# Designing a minibinder against a HicB family antitoxin

The target is a HicB family antitoxin from a type II toxin-antitoxin system of Mesorhizobium. The site on it combines β-strands carrying hydrophobic and polar side chains, a neighbouring helix and nearby loops, with several acidic residues among them.

Target sequence, possibly a single domain of the protein: MAGYRINVEPDDNGTLLITCPQLPIVVTFAEDEQGVRQHAVDAIETALASMIDDGEDVPRPDGQPGLVIDLPALTWLKLNLYWSLRDADITRAELARRLDWKRESVDRLFRLDHRSRLEQLEAAFSALGRTVEVDIRVAA

Starting binder, 80 residues long: GRELRKKFWKLLWEFYAVAMEPEEPPSEERIRRVEELYEEILEVAEEILEKFPDDEELVEFVEHNAIAAEMAYRVLMRRR

In silico complex, binder last:
Amino acid sequence: MAGYRINVEPDDNGTLLITCPQLPIVVTFAEDEQGVRQHAVDAIETALASMIDDGEDVPRPDGQPGLVIDLPALTWLKLNLYWSLRDADITRAELARRLDWKRESVDRLFRLDHRSRLEQLEAAFSALGRTVEVDIRVAA
Amino acid sequence: GRELRKKFWKLLWEFYAVAMEPEEPPSEERIRRVEELYEEILEVAEEILEKFPDDEELVEFVEHNAIAAEMAYRVLMRRR
Repeated sequence: MAGYRINVEPDDNGTLLITCPQLPIVVTFAEDEQGVRQHAVDAIETALASMIDDGEDVPRPDGQPGLVIDLPALTWLKLNLYWSLRDADITRAELARRLDWKRESVDRLFRLDHRSRLEQLEAAFSALGRTVEVDIRVAA
Repeated sequence: GRELRKKFWKLLWEFYAVAMEPEEPPSEERIRRVEELYEEILEVAEEILEKFPDDEELVEFVEHNAIAAEMAYRVLMRRR
């Protein structure tokens, strides 16, 4: 499960209000059901980016039943790297030392709008004692 | 524009934190606080659109989120 659950509620005009219980700042809308996924992902990514930039804790998906919106794989990897770093209680400077990278190269791994290379993400996870596994499933 | 964008975003955080509480029916105190925050959001949005009309990304961000806030506001006010 690689995302957060959302609520979708039609308003008087038929526009769909989209909210996320675990991320109250995530409030957006779509004109029809076809737009719900993309607009929800955009709003969730905006919220996550803001929280990461500010060094805030990001709640992990709580596993409650509902309509779960899967995040893009790159976003999900970066979010897990953020949690892994905080779980290890080390700084980005320390991660940079472990990798023998410039600090800015580590910082880019935590920017959701930056297209980080997979091998860099894998190296960062390895420096934190983690291994990336990929599971491909039939789309629901 | 960065300072006003941050102010706008912070107001949205505060607004949704109060507006999305599961209290039924919402108390008069909560309604009053939501109304105050909504007014502040609209004021800052207007200031941004007036001062930075050519910053397309900022304008789109502000306009989209102002619509979303209005929708959330209407949902809460119907529950009174």

Nothing here has been measured at the bench: every structure and outcome is a computational prediction.

At the start, the binder's first helix places Trp9, Trp13 and Tyr16 around target Ile25. Its third helix lays His64, Ile67, Ala68 and Met71 against target Phe29, while Arg74 and Arg78 reach the target's acidic patch of Glu9, Asp11 and Asp12. Each candidate is made from, and compared with, the best design so far, called the parent.

## The two contact helices

The first candidate combines W13K, M20Q and M71K, and it is expected to be a stronger binder than the starting design. In helix 1, Lys13 keeps the tryptophan's contact with target Ile25 and trades packing against Met51 for a salt bridge to Glu56. Met20 only grazes the target, whereas Gln20 rests against target Pro24 and hydrogen-bonds to its backbone.

In helix 3, Lys71 lies along target Leu17 and Phe29 as methionine does, but it also hydrogen-bonds to Thr15 and takes over the Asp11 salt bridge from binder Arg74. Lysine, a hydrocarbon chain with a charged tip, plausibly suits places where hydrophobic surface borders an acid. The credit cannot be divided, and all three replacements are carried forward.

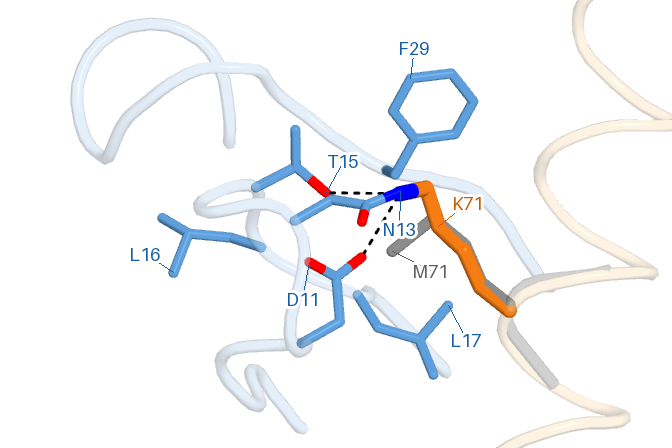
M71K near target Asp11, Thr15, Leu17 and Phe29, with the old side chain in gray, the new one in orange and target residues in blue. The close-ups each come from a single predicted structure, whose polar contacts are dashed; the text goes by what most predictions agree on, which may be fewer bonds.

With Y16L, H64Q and V75K, the next candidate scores far below the parent. There, Tyr16 covers target Ile25 and Val27, His64 engages target Thr28 and Phe29, and Val75 makes little contact. No reliable binding arrangement is predicted for the candidate, so the cause cannot be traced to one replacement.

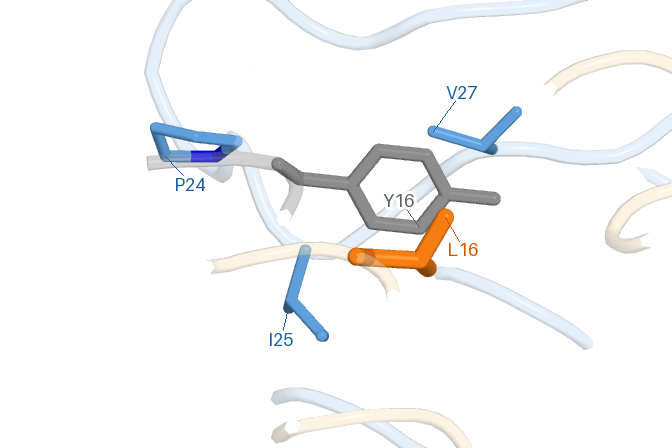
Y16L beside target Pro24, Ile25 and Val27.

## Along the target's strands

H64Y alone gives what is expected to be a much weaker binder. Like histidine, the tyrosine hydrogen-bonds to target Thr28 and leans on Phe29, and it even adds a hydrogen bond to the Phe29 backbone. These contacts do not explain the drop.

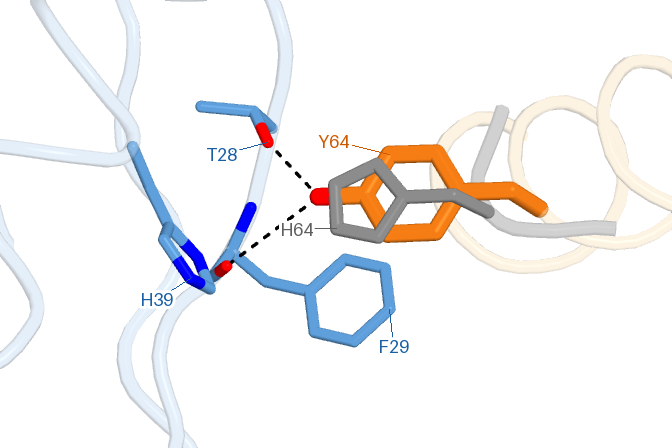
H64Y with target Thr28, Phe29 and His39.

Reversing a charge in helix 3 with K71E puts the score far below the parent's. Lys71 pairs with target Asp11, whereas the glutamate version cannot be placed with confidence. Repulsion between neighbouring carboxylates, on top of the missing salt bridge, is a likely reason.

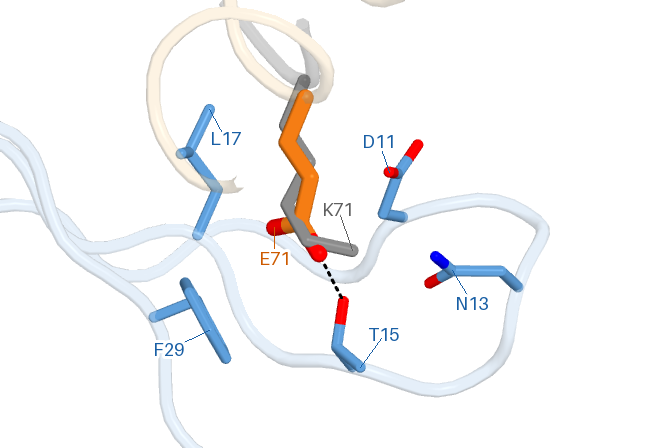
K71E among target Asp11, Thr15, Leu17 and Phe29.

A candidate carrying Y16R, A68L and R74A is expected to be a far weaker binder. In the parent, Tyr16 and Ala68 both touch target Val27, while Arg74 has no steady partner. Arginine may bring charge onto hydrophobic surface, and leucine may crowd the alanine's space, but without a dependable model of the complex both ideas are guesses.

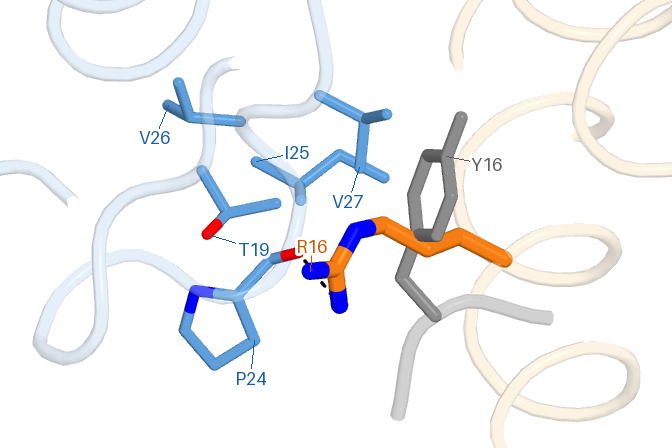
Y16R near target Pro24, Ile25 and Val27.

## The acidic patch

The replacement V75R, late in helix 3, scores above the parent. Valine hardly reaches target Glu9 and Leu17, whereas the longer arginine lies against both and forms a salt bridge with Glu9. Binder Gln20 loses its packing against target Pro24, but the new contacts apparently outweigh that. Arg75 becomes part of the parent.

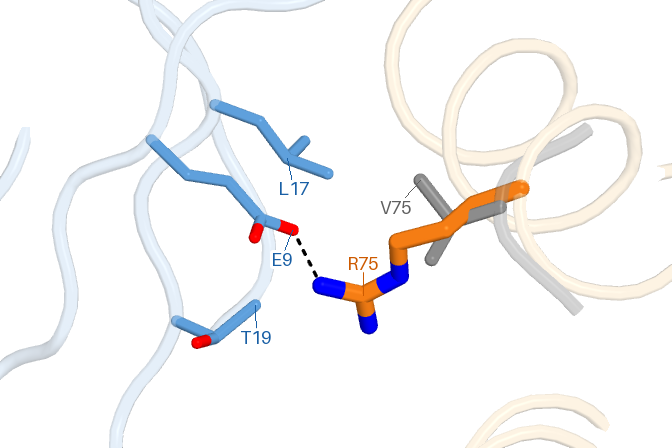
V75R with target Glu9, Leu17 and Thr19.

Next comes K71S, which is expected to make a much weaker binder. Serine hydrogen-bonds to target Asp11 but lacks lysine's salt bridge, its bond to Thr15 and its packing against Leu17 and Phe29. Binder Ala68 also loses touch with Phe29. New contacts from binder Phe61, His64 and Arg75, to target Thr46, His39 and Asp11 respectively, do not compensate. Together with the glutamate result, this suggests that position 71 benefits from both length and positive charge.

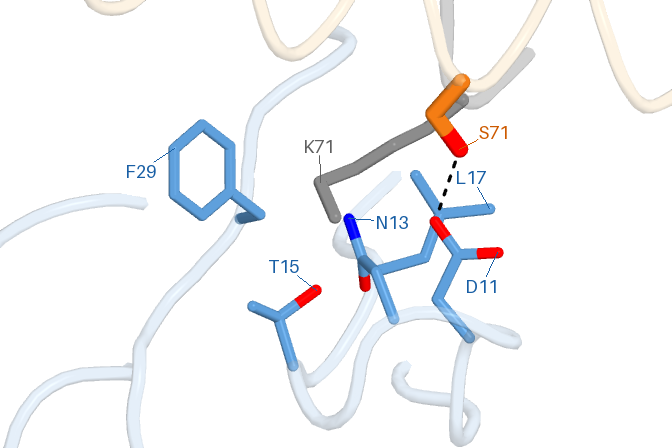
K71S beside target Asp11, Thr15, Leu17 and Phe29.

## Around target Ile25 and Phe29

Together, K13F, H64N and R74K score far below the parent. Phe13 still touches target Ile25 but cannot form lysine's salt bridge to Glu56. Asn64 loses the hydrogen bond to target Thr28 and only brushes Phe29, from which binder Ala68 also separates. Lys74 drops the salt bridge that Arg74 makes to target Asp12 in this parent. Any of these losses could contribute.

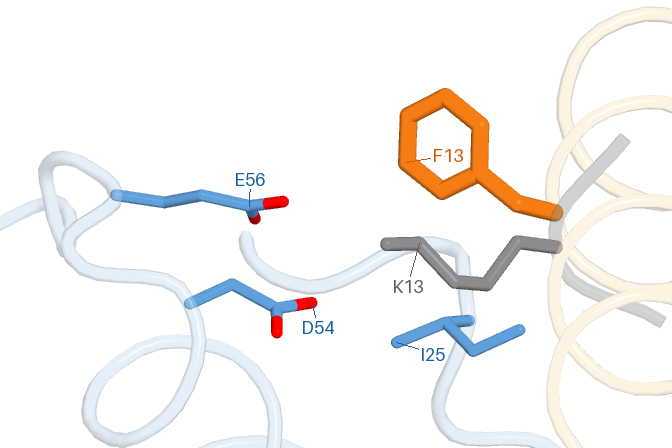
K13F with target Ile25, Asp54 and Glu56.

With W9S in helix 1, the design is expected to be a far weaker binder. The parent's tryptophan spans target Ile25, Thr46, Ala47 and Ser50 and hydrogen-bonds to Ser50. Serine is too small to cover that surface, and the prediction finds no settled position for the binder. Since this is the only change, Trp9 looks like an anchor.

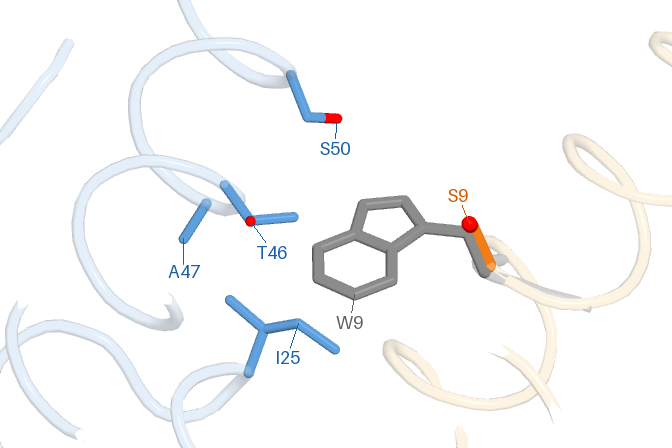
W9S laid onto the parent's pose, with target Ile25, Thr46, Ala47 and Ser50.

The combination of L12V, K13A and K71E scores far below the parent. Leu12 has only a marginal contact with target Ile25, but the two lysines pair with target Glu56 and Asp11. The new complex is too uncertain to inspect. K71E was very damaging alone in an earlier parent and may be enough to account for this.

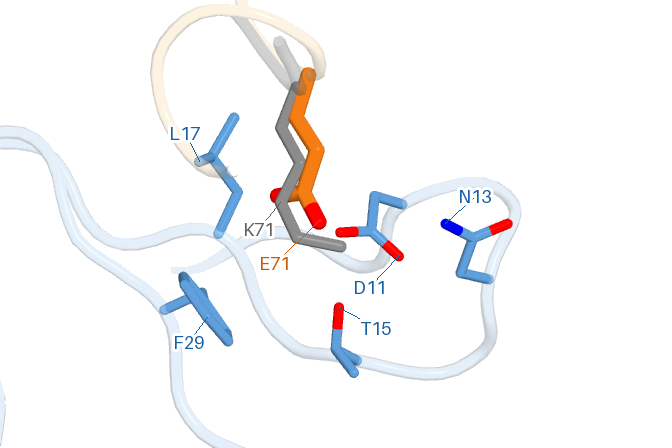
K71E laid onto the parent's pose, near target Asp11, Thr15, Leu17 and Phe29.

W9F, Y16F and H64K yield a candidate expected to be a much weaker binder. Both helix 1 positions stay aromatic, but phenylalanine cannot donate Trp9's hydrogen bond to target Ser50, and Lys64 removes the ring that meets target Thr28 and Phe29. No trustworthy arrangement emerges to show which change matters most.

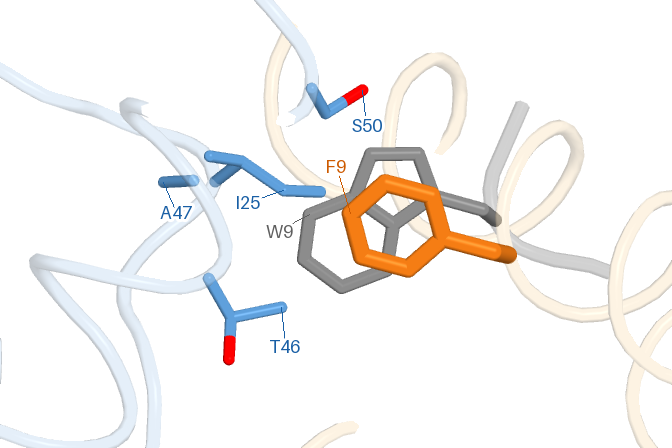
W9F beside target Ile25, Thr46, Ala47 and Ser50.

## Target Val27 and its neighbours

Introducing K13S, A68L and R78A sends the score far below the parent's. These replacements remove the side chains that pair with target Glu56 and Asp12, and add bulk where Ala68 meets target Val27 and Phe29. As with the earlier candidate containing A68L, the binder's placement is unresolved. Crowding would fit both cases, although neither isolates it.

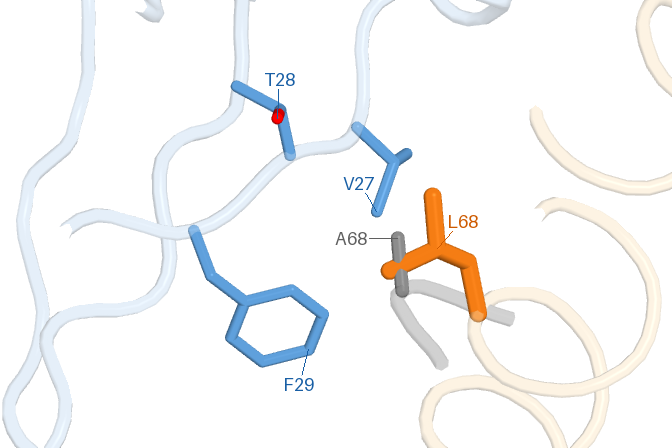
A68L with target Val27, Thr28 and Phe29.

One turn further along helix 3, A72M is expected to give a stronger binder. Alanine scarcely reaches target Val27, while methionine settles against it, probably filling spare room with a flexible hydrophobic chain. Binder Arg75 gives up its contact with target Leu17 but keeps its salt bridge to Glu9. Met72 is carried forward.

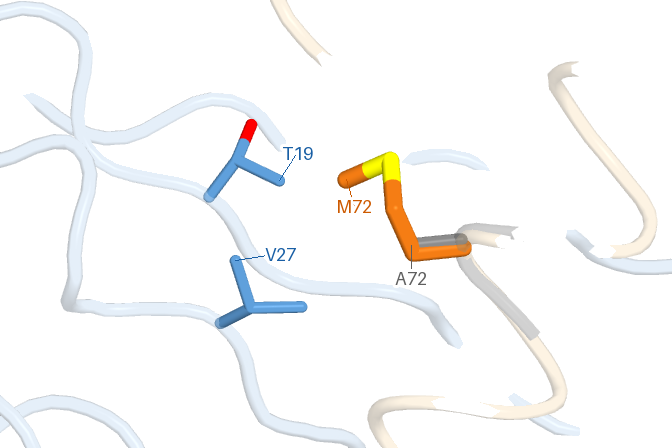
A72M near target Thr19 and Val27.

The candidate with W9F, Y16V and H64M scores far below this new parent. It shrinks both aromatic residues that rest on target Ile25 and removes the histidine that bonds to target Thr28. Its own contacts cannot be read, because the predicted placement is unreliable.

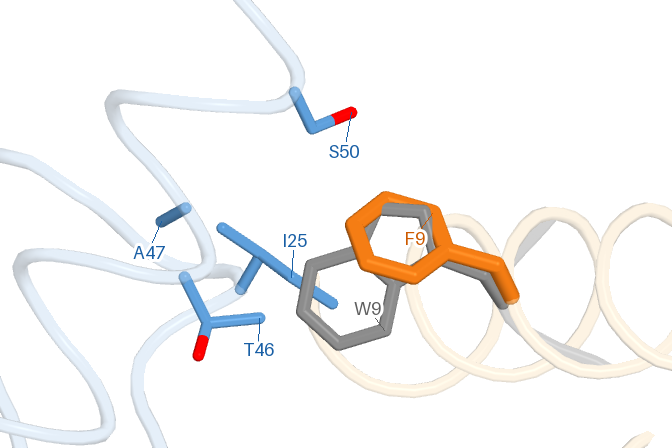
W9F laid onto the parent's pose, among target Ile25, Thr46, Ala47 and Ser50.

Combining Y16F, H64K and A68P is expected to produce a far weaker binder. Phe16 retains the tyrosine's contacts with target Ile25 and Val27, but the binder shifts. Lys64 leaves target Thr28 and Phe29 for Asp42 and Thr46, and Pro68 keeps target Phe29 but loses Val27.

Elsewhere, binder Trp9 loses its hydrogen bond, Ile67 its packing and Lys71 its salt bridge. Binder Met72 and Arg75 gain contacts, but Glu57 approaches the like-charged target Asp113. Proline lacks a backbone NH and may distort helix 3, though it is not tested separately.

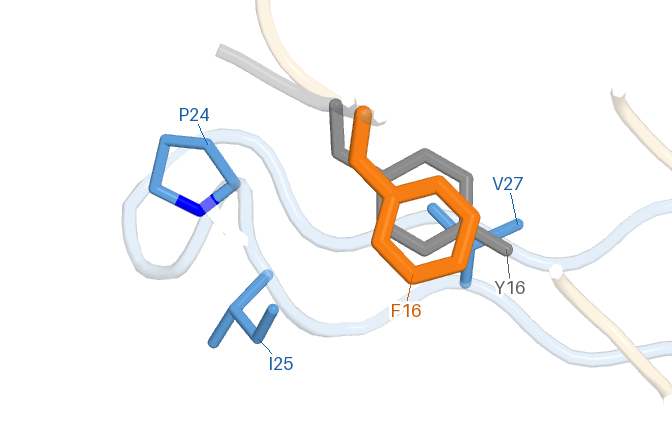
Y16F with target Pro24, Ile25 and Val27.

On its own, H64M scores about level with the parent, which is retained. Methionine keeps the contact with target Phe29 without histidine's hydrogen bond to Thr28, so that bond appears dispensable. Packing cannot be the whole story, since tyrosine also touches Phe29 and scores poorly. The result also points to W9F, Y16V or both as the likely problem when they accompany H64M.

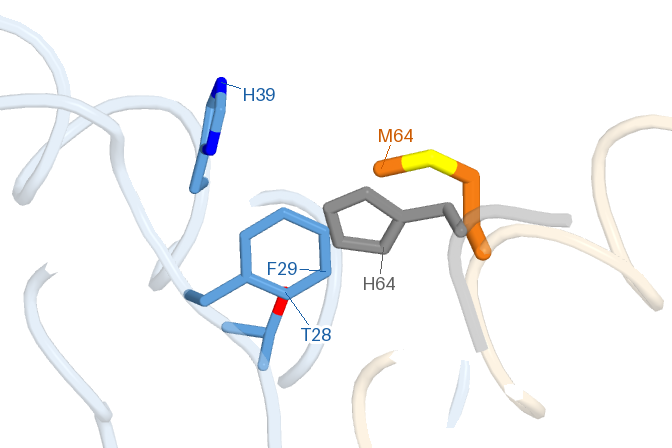
H64M beside target Thr28, Phe29 and His39.

## The whole interface

The best design carries W13K, M20Q, M71K, A72M and V75R. Its interface is predicted with confidence, and it is expected to be a much stronger binder than the starting design.

Final sequence: GRELRKKFWKLLKEFYAVAQEPEEPPSEERIRRVEELYEEILEVAEEILEKFPDDEELVEFVEHNAIAAEKMYRRLMRRR

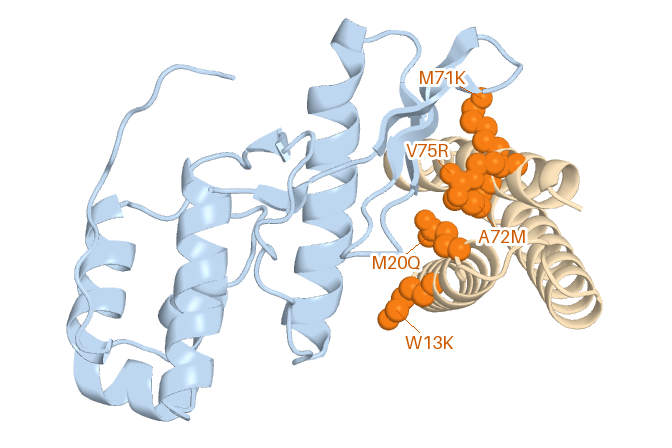
The final complex, with the target in pale blue, the binder in pale orange and the side chains that differ from the start as orange spheres.

The predictions favor a binder that covers target Ile25, Val27 and Phe29 and reaches the surrounding acids with long, positively charged side chains. Single replacements give the clearest support for binder Trp9 against target Ile25, Thr46 and Ser50, Lys71 between target Phe29 and Asp11, Met72 on target Val27, and Arg75 at target Glu9. Binder position 64 accepts histidine or methionine against target Phe29.

The evidence is less direct for Tyr16 on the hydrophobic surface, a small residue at 68, Lys13 near target Glu56, Gln20 at the target's Pro24 backbone, and Arg74 and Arg78 near target Asp12, because these positions change only in combination.

The predictions argue against serine at binder position 9, a short or acidic residue at 71, and tyrosine at 64. More tentatively, they favor keeping the full aromatic bulk at 9 and 16 and avoiding leucine or proline at 68.